Mutating a nanobody against ICEBs1 excisionase

The target was ICEBs1 excisionase from Bacillota: MALLNVDQVMDVLNVRQSQAYQIIRDLNAELKEQGYRVVRGKVEERYLLEQYRLAEVLNEPKNNKN

The starting nanobody, numbered sequentially along its chain, was: EVQLVESGGGLVQPGGSLTLSCAASGFTIRYNAMAWYRQAPGKKRELVAGIKYDGSTKYMDSVKGRFTISRDNAKNSVYLQMNSLRAEDTAVYYCATAVPVDVGGRVVTEPLWGQGTLVTVSS

Modelled complex:
């Protein structure tokens, strides 16, 4: 299970450093409420990818018929 | 600017092989699930194969054993090896993923599609 640091979160989500720190803090608060242990300044990779819907193969677009 | 560009389509005989490539730019695919879809005339677009960030794969039943999806994160590319091609494989093939987009200080995820590459299997 990989932990991502702020630079990696910036890369994953294409966000600035201050925004990345806020995201890490918010996701770790959620994980702590669920009973998981967290590491300050890092976030579990799978959780980040799941919350931002990057981990799953997308189904299909909603636009075109045919 | 983020984009996906497919290449490698063409005309092949039944039983032939093709390799499709999908090059990503403007983002790294390392963290993304990537997929190939296809659409034949008059039909719905359908998932052909997918590959997750950890390398795990899935395939539609009719292509299992004939098609192989792979990723090369260093080249920022995804491939579809198509063997034992059949007439029913004729379609436009699309590469697809989800990308994060900053909207008003929030990160949301949007679908990203390539333009497609035509594969025609005909004797």
């Amino acid at each position: 299970m990989a932990l991502l640091n702020v630079d990696q979160v910036m890369d994953v989500l294409n966000v600035r450093q201050s925004q990345a720190y806020q995201i890490i803090r918010d996701l770790n608060a959620e994980l702590k409420e669920q009973g998981y242990r967290v590491v300050r300044g890092k976030v579990e990779e799978r959780y980040l990818l799941e919350q931002y819907r990057l981990a799953e193969v997308l189904n299909e677009p909603k636009n075109n018929k045919n | 600017e983020v984009q996906l560009v497919e290449s490698g389509g063409g005309l092949v005989q039944p039983g032939g092989s093709l390799t499709l490539s999908c090059a990503a730019s403007g983002f790294t695919i390392r963290y993304n699930a990537m997929a190939w879809y296809r659409q034949a005339p008059g039909k719905k677009r359908e998932l052909v194969a997918g590959i997750k960030y950890d390398g795990s794969t899935k395939y539609m039943d009719s292509v299992k054993g004939r098609f192989t999806i792979s990723r090369d994160n260093a080249k920022n590319s995804v491939y579809l090896q198509m063997n034992s091609l059949r007439a029913e494989d004729t379609a436009v093939y699309y590469c697809a993923t989800a990308v994060p987009v900053d909207v008003g200080g929030r990160v949301v995820t949007e679908p990203l599609w390539g333009q497609g590459t035509l594969v025609t299997v005909s004797s």

Nothing here was measured in an experiment; all structures and binding effects are computational predictions.

The first candidate, p.Ala98Pro/p.Val103Ser in the nanobody's CDR3 loop, was a far poorer predicted binder than its parent, the starting design. Ala98 had only grazed target Arg53, Leu54 and Leu58, and Val103 had no lasting contact. The mutant could not be placed reliably on the target. Proline may have distorted the loop's base, but neither mutation was tested alone, and both were dropped.

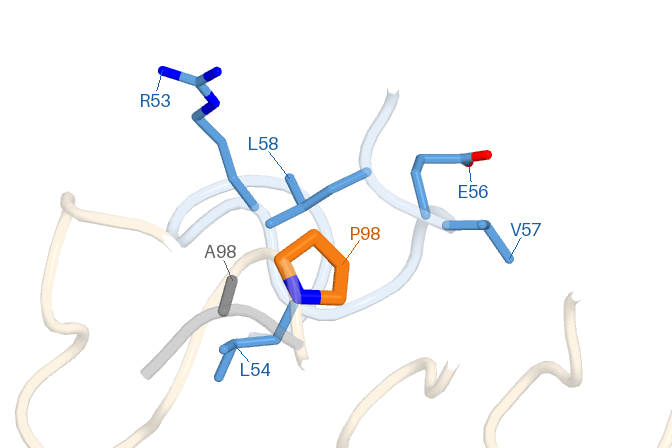
p.Ala98Pro laid onto the parent's pose near target Arg53, Leu54 and Leu58, with the old side chain gray, the new one orange and target residues blue. Here and below, any dashes link polar atoms that lie close in one sampled model; the text goes by what most predictions agree on, which may be fewer bonds.

With p.Ala98Asn/p.Asp102Asn, also in CDR3, the modelled interaction got stronger. Asn98 hydrogen-bonded to the backbone of target Arg53 and rested against Leu58. Where Asp102 had been unengaged, Asn102 bonded to target Gln19 and the Asn14 backbone. A neutral amide can both donate and accept hydrogen bonds, which may have suited these stretches of accessible backbone. This candidate became the parent.

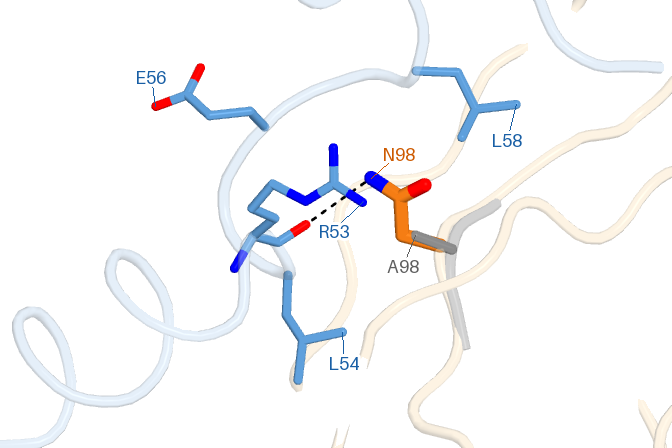
p.Ala98Asn beside target Arg53, Leu54, Glu56 and Leu58.

Next, p.Asn32His/p.Pro100Ala brought a predicted gain. In CDR1, His32 brushed target Leu54 just as asparagine had, and in CDR3, Ala100 kept proline's contact with target Leu13. Removing proline might have relaxed the loop, but the contacts did not explain the improvement. Both mutations were carried forward.

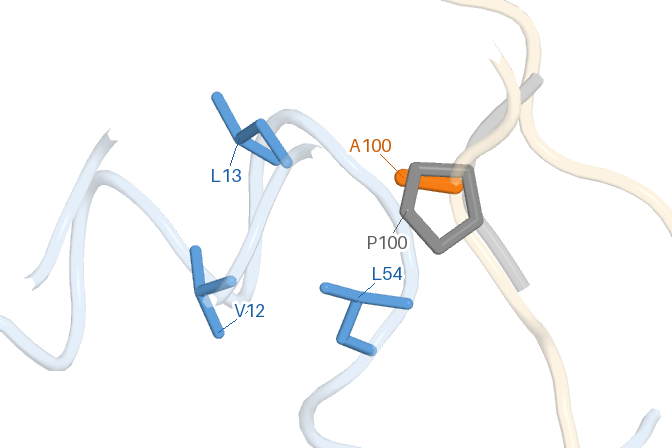
p.Pro100Ala with target Val12, Leu13 and Leu54.

The CDR3 mutation p.Asn102Ser left predicted binding about the same. In this parent's model, Asn102 made only glancing contact with target Asn14 and Gln19, and serine did likewise. Either small polar residue seemed acceptable, and the parent kept asparagine.

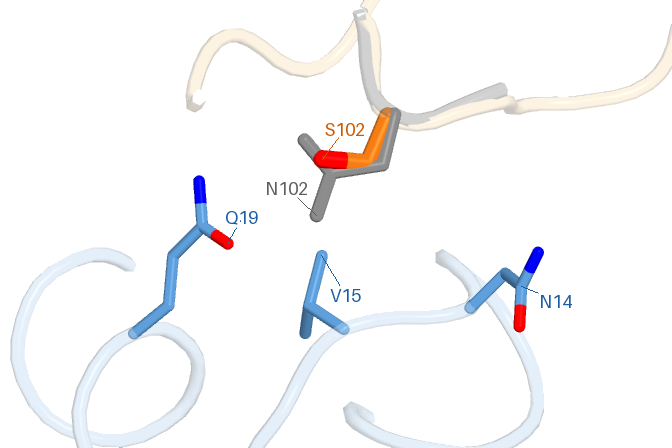
p.Asn102Ser near target Asn14, Val15 and Gln19.

The candidate p.Asn98Phe/p.Pro111Phe, with both changes in CDR3, was a poorer predicted binder. Phe98 lay against target Arg53, Leu54, Glu56 and Leu58 but gave up the hydrogen bond to the Arg53 backbone. Phe111 only skimmed target Leu58, where proline had packed, and binder Tyr37 and Trp113 also lost their packing on that leucine. The added aromatic surface apparently did not repay these losses, and the parent stayed.

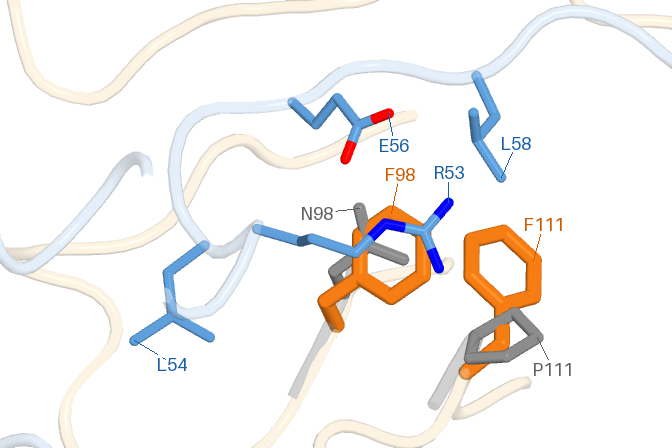
p.Asn98Phe/p.Pro111Phe with target Arg53, Leu54, Glu56 and Leu58.

At the same positions, p.Asn98Glu/p.Pro111Ile produced a predicted loss. Glu98 lacked the bond to the target's Arg53 backbone, plausibly because a carboxylate has no hydrogen to donate. Ile111 traded proline's packing on target Leu58 for a backbone hydrogen bond to Asn64, while farther away, binder Arg30 lost its salt bridge with target Glu45. Neither mutation was kept.

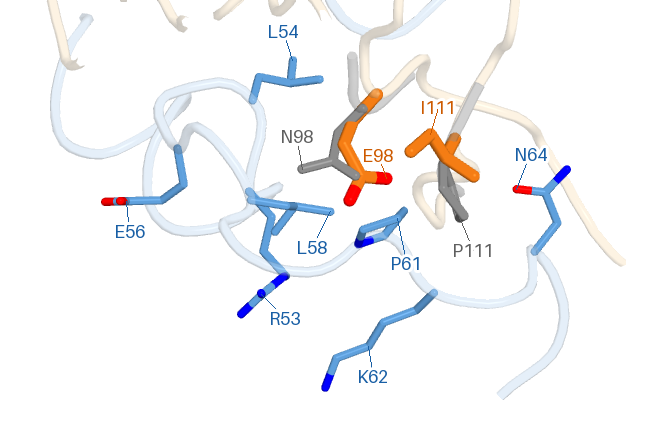
p.Asn98Glu/p.Pro111Ile among target Arg53, Leu54, Leu58 and Asn64.

The modelled interaction got weaker with p.Thr109Ile in CDR3. Threonine had hydrogen-bonded to the backbone of target Tyr52 and leaned on Arg53, whereas isoleucine simply packed against Tyr52. Both side chains branch close to the backbone, but only threonine has a hydroxyl, so the missing polar bond was the likely cost. Thr109 stayed.

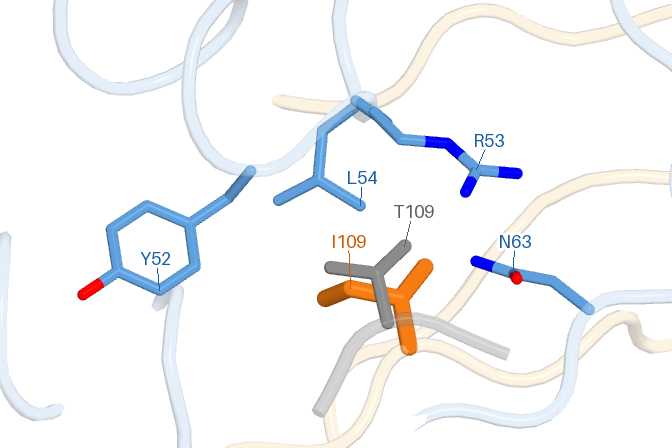
p.Thr109Ile beside target Tyr52, Arg53 and Leu54.

In CDR1, p.Ala33Arg caused a large predicted loss. Ala33 had sat against target Glu56 and Val57, with its backbone hydrogen-bonded to that of Leu54. No dependable binding arrangement emerged for the mutant, which was discarded. Arginine might look like a good partner for the nearby glutamate, but backbones this close probably left too little room for it.

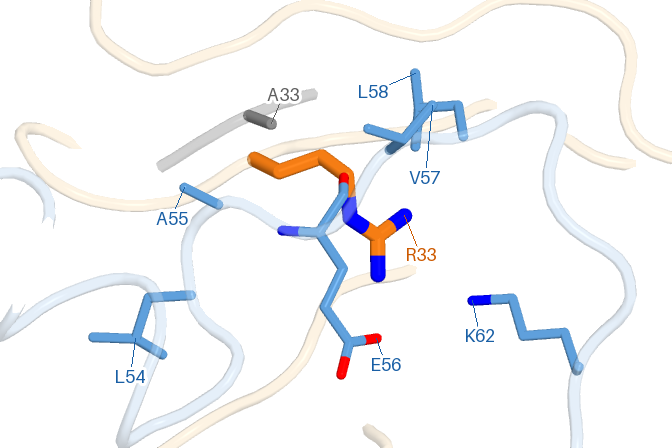
p.Ala33Arg with target Leu54, Ala55, Glu56 and Val57.

The CDR2 candidate p.Lys52Ser was a better predicted binder. Lysine's salt bridge with target Glu56 gave way to a hydrogen bond from serine to the Ala55 backbone, and binder Tyr53 now packed against that alanine too. A salt bridge can be worth little once a flexible lysine has shed water and lost its freedom to move, and the shorter serine may have allowed a closer fit. This became the new parent.

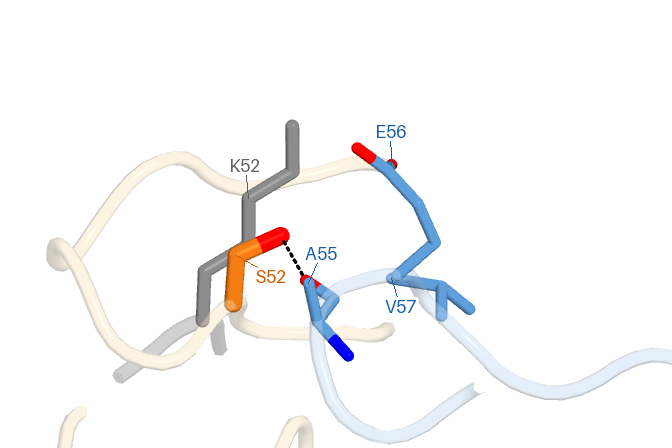
p.Lys52Ser next to target Ala55, Glu56 and Val57.

With p.Gly50Trp/p.Val107Asn, the modelled interaction got much weaker. In CDR2, Gly50 had grazed target Val57, and the far bulkier tryptophan managed only light contact with Ala55, Glu56 and Val57. In CDR3, Asn107 bonded to the backbone of target Leu13 but lost valine's packing on Leu13 and Tyr52. The parent's hydrogen bonds from Asn102 and Gly105 to target Gln19 also disappeared. Crowding, lost hydrophobic contact or both could have been responsible, and the pair was dropped.

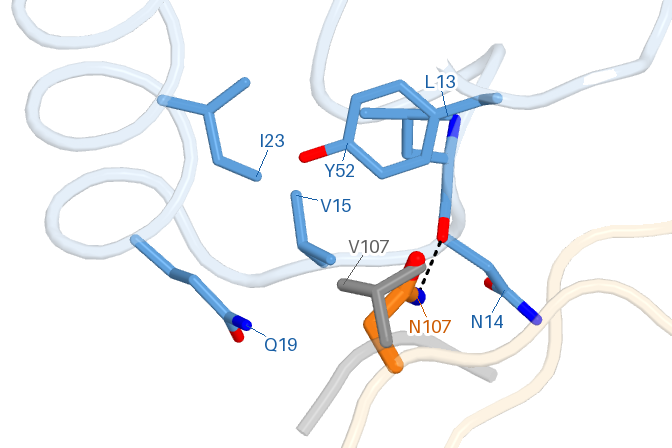
p.Val107Asn near target Leu13, Gln19 and Tyr52.

The mutation p.Pro111Asp made no appreciable difference to predicted binding. Near the end of CDR3, proline's faint contact with target Pro61 was replaced by aspartate lying against Lys62. The parent was retained, but this tolerance suggested that the binder did not specifically need proline here.

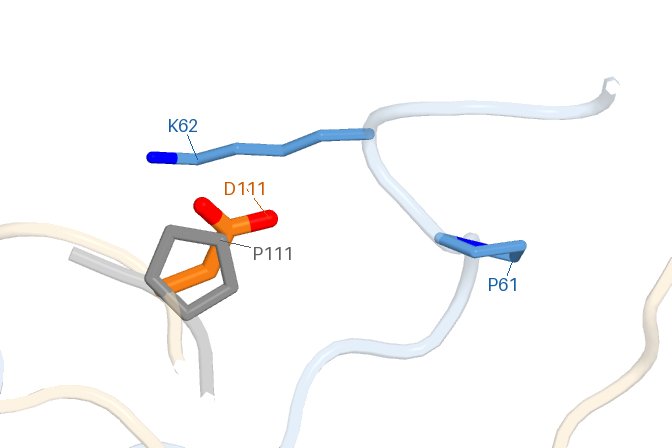
p.Pro111Asp beside target Pro61 and Lys62.

Elsewhere in CDR3, p.Val108Phe gave a predicted binder about as good as the parent. Neither side chain engaged the target consistently. Other contacts shifted both ways: binder Trp113 gained packing on target Leu58, for example, while binder Val107 lost it on target Leu13. The larger ring offered no evident benefit and was not adopted.

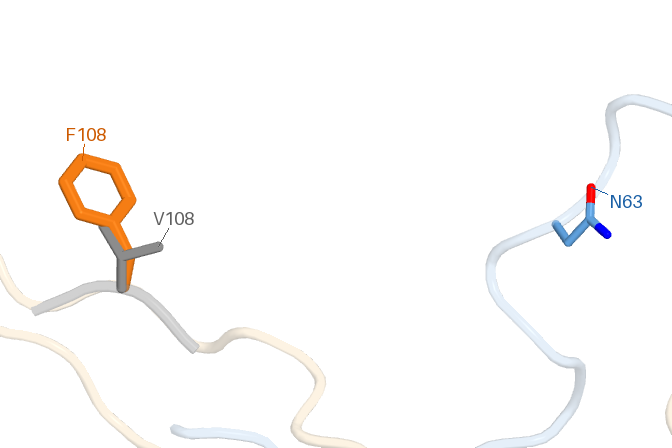
p.Val108Phe with target Asn63.

A large predicted loss followed p.Tyr31Ala/p.Pro111Met. In CDR1, Tyr31 had spanned target Val12 and Leu49, but alanine reached only Val12. Met111 packed against target Pro61, which proline had merely brushed. Since position 111 had tolerated aspartate, removing the ring from that hydrophobic patch seemed the likelier cause, though it was not isolated. The parent was unchanged.

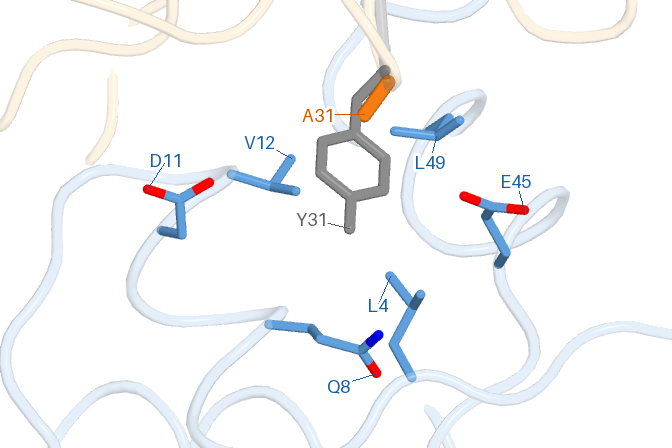
p.Tyr31Ala among target Leu4, Val12, Glu45 and Leu49.

The candidate p.His32Val/p.Gly105Ser was a much poorer predicted binder. Val32 packed against target Leu54, as histidine did in this parent, and Ser105 preserved glycine's backbone hydrogen bond to target Gln19, so the contacts offered no explanation. CDR3 may have needed a backbone shape that glycine adopts more easily, but that remained a guess. Both mutations were set aside.

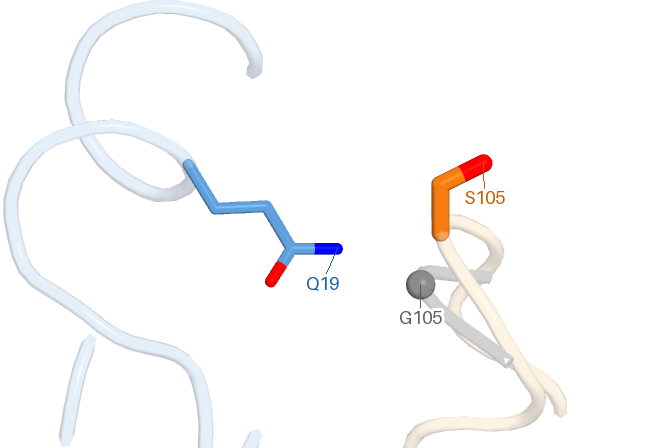
p.Gly105Ser next to target Gln19.

Combining p.Ala33Leu/p.Arg106Asp made the modelled interaction weaker. Leu33 kept the backbone pairing with target Leu54 and the contact with Val57, but packed on Ala55 instead of Glu56. In CDR3, position 106 had no persistent target contact before or after its charge was reversed. The result fitted a preference for a small residue at binder position 33, although an indirect effect of Asp106 was possible. The parent stayed.

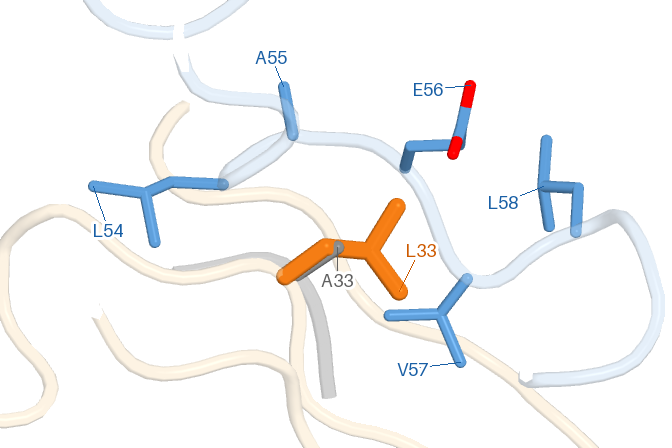
p.Ala33Leu with target Leu54, Ala55, Glu56 and Val57.

The CDR3 pair p.Ala100Val/p.Val107Ile left the modelled interaction roughly unchanged. Val100 added target Leu54 to the existing Leu13 contact. Ile107 kept target Tyr52 but exchanged Leu13 for Val15 and Gln19, while binder Asn102 and Gly105 lost their hydrogen bonds to that glutamine. Extra packing may have balanced the lost polar contacts. The pair was not carried forward.

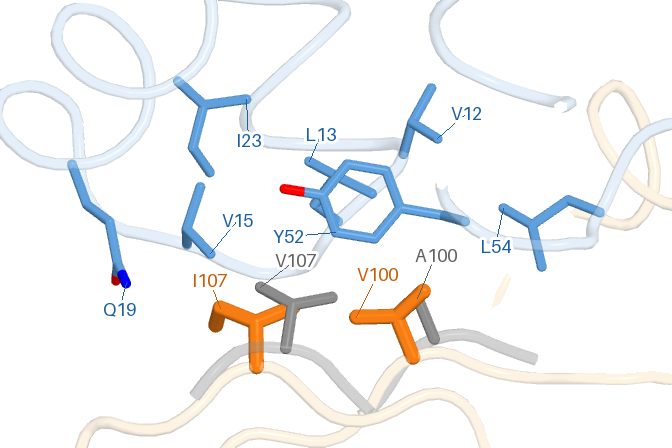
p.Ala100Val/p.Val107Ile among target Leu13, Val15, Gln19, Tyr52 and Leu54.

The candidate p.Ile29Phe/p.Tyr53Trp delivered a predicted gain. In CDR2, Tyr53 had packed against target Glu45, Leu49 and Ala55. Tryptophan covered Arg46, Leu49 and Ala55, hydrogen-bonded to Glu45, and paired its backbone with that of Ala55. Binder Asp54 also gained a salt bridge with target Arg46, and binder Thr28 and Lys58 bonded to target Asp11 and the Val57 backbone, respectively. Tryptophan's broad ring and NH donor seemed well suited to this partly hydrophobic, partly charged surface. Position 29 in CDR1 made no stable contact in either form, but could have helped by shaping its loop. Both mutations entered the parent.

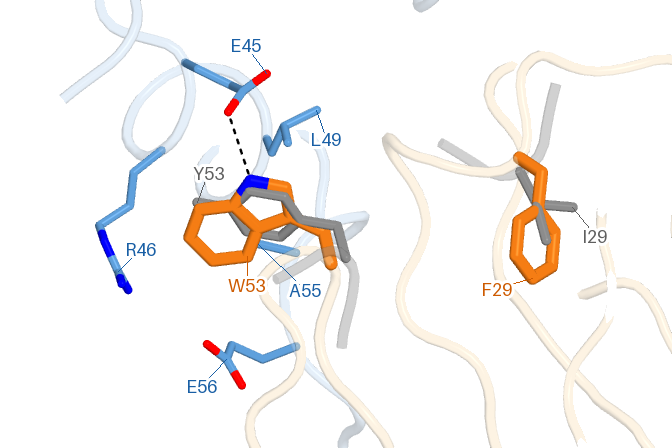
p.Ile29Phe/p.Tyr53Trp with target Glu45, Arg46, Leu49 and Ala55.

Introducing p.Tyr31Ser/p.Trp53Ser gave a far poorer predicted binder. The parent's rings had both rested on target Leu49, with Tyr31 extending to Val12 and Trp53 to Arg46 and Ala55. With serines in their place, the binding position became too uncertain to assign contacts. Such small polar residues probably could not cover the same surface, and the parent was kept.

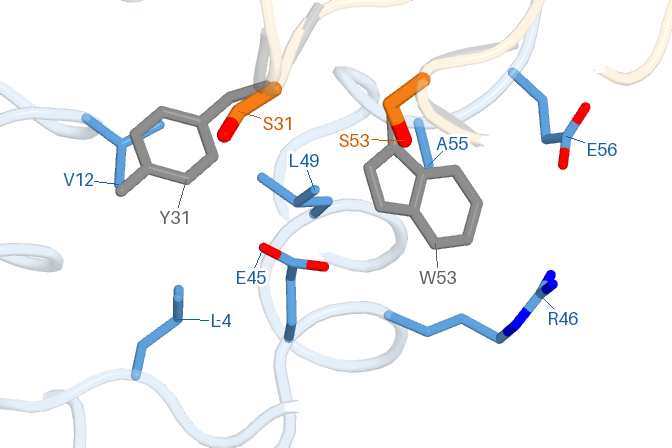
p.Tyr31Ser/p.Trp53Ser laid onto the parent's pose near target Val12, Glu45, Arg46 and Leu49.

In CDR3, p.Ala100Leu made the modelled interaction much weaker. Alanine had packed against target Leu13 and made a backbone hydrogen bond to Asn14. Leucine contacted target Leu13, Tyr52 and Leu54 but lacked that bond, and binder Val107 lost its hold on Leu13. Given that valine had been tolerated alongside Ile107, leucine may have exceeded the space available and displaced the loop. Ala100 stayed.

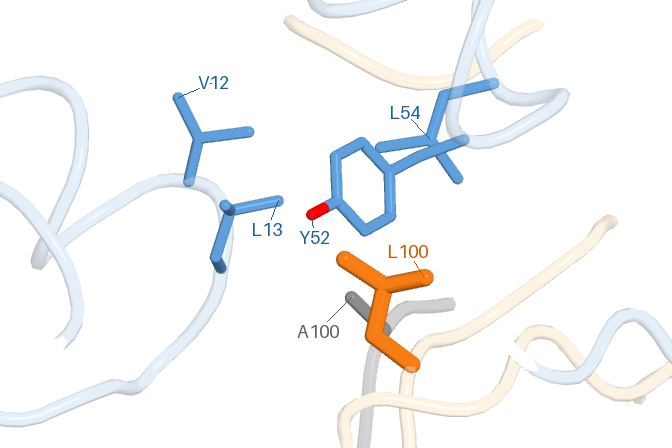
p.Ala100Leu beside target Val12, Leu13, Tyr52 and Leu54.

The best design overall carried p.Ile29Phe/p.Asn32His/p.Lys52Ser/p.Tyr53Trp/p.Ala98Asn/p.Pro100Ala/p.Asp102Asn. It was a far better predicted binder than the starting nanobody, and its interface was modelled with confidence.

Its sequence was: EVQLVESGGGLVQPGGSLTLSCAASGFTFRYHAMAWYRQAPGKKRELVAGISWDGSTKYMDSVKGRFTISRDNAKNSVYLQMNSLRAEDTAVYYCATNVAVNVGGRVVTEPLWGQGTLVTVSS

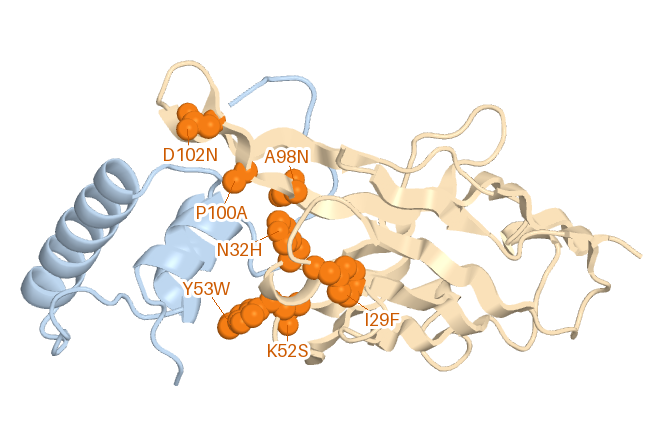
The whole final complex, with the target pale blue, the binder pale orange and side chains that differ from the start as orange spheres.

Against this target, the predictions favored aromatic residues at binder positions 31 and 53, with tyrosine across target Val12 and Leu49 and tryptophan beside Glu45, Arg46 and Ala55. Binder Arg30 and Asp54 supplied salt bridges nearby. They also favored hydrogen bonds along the target's backbone from Tyr52 to Leu58, made by the binder's Thr109, Asn98, Tyr37 and Lys58 and by the main chain of Ala33 and Trp53. Serine was preferred to lysine at binder position 52, even at the cost of a salt bridge. Around target Leu13, compact hydrophobic residues such as binder Ala100 and Val107 fitted well, while binder positions 102, 108 and 111 each tolerated a substitution.

The clearest changes to avoid in the binder, each tested alone, were arginine at 33, leucine at 100 and isoleucine at 109. Paired mutations also argued, less directly, against shrinking the aromatics, replacing Asn98, or making the combined changes at 50 and 107 or at 32 and 105. Overall, the predictions favored large rings on the target's helical surface around Leu49, and small or hydrogen-bonding side chains where the nanobody approached its backbone.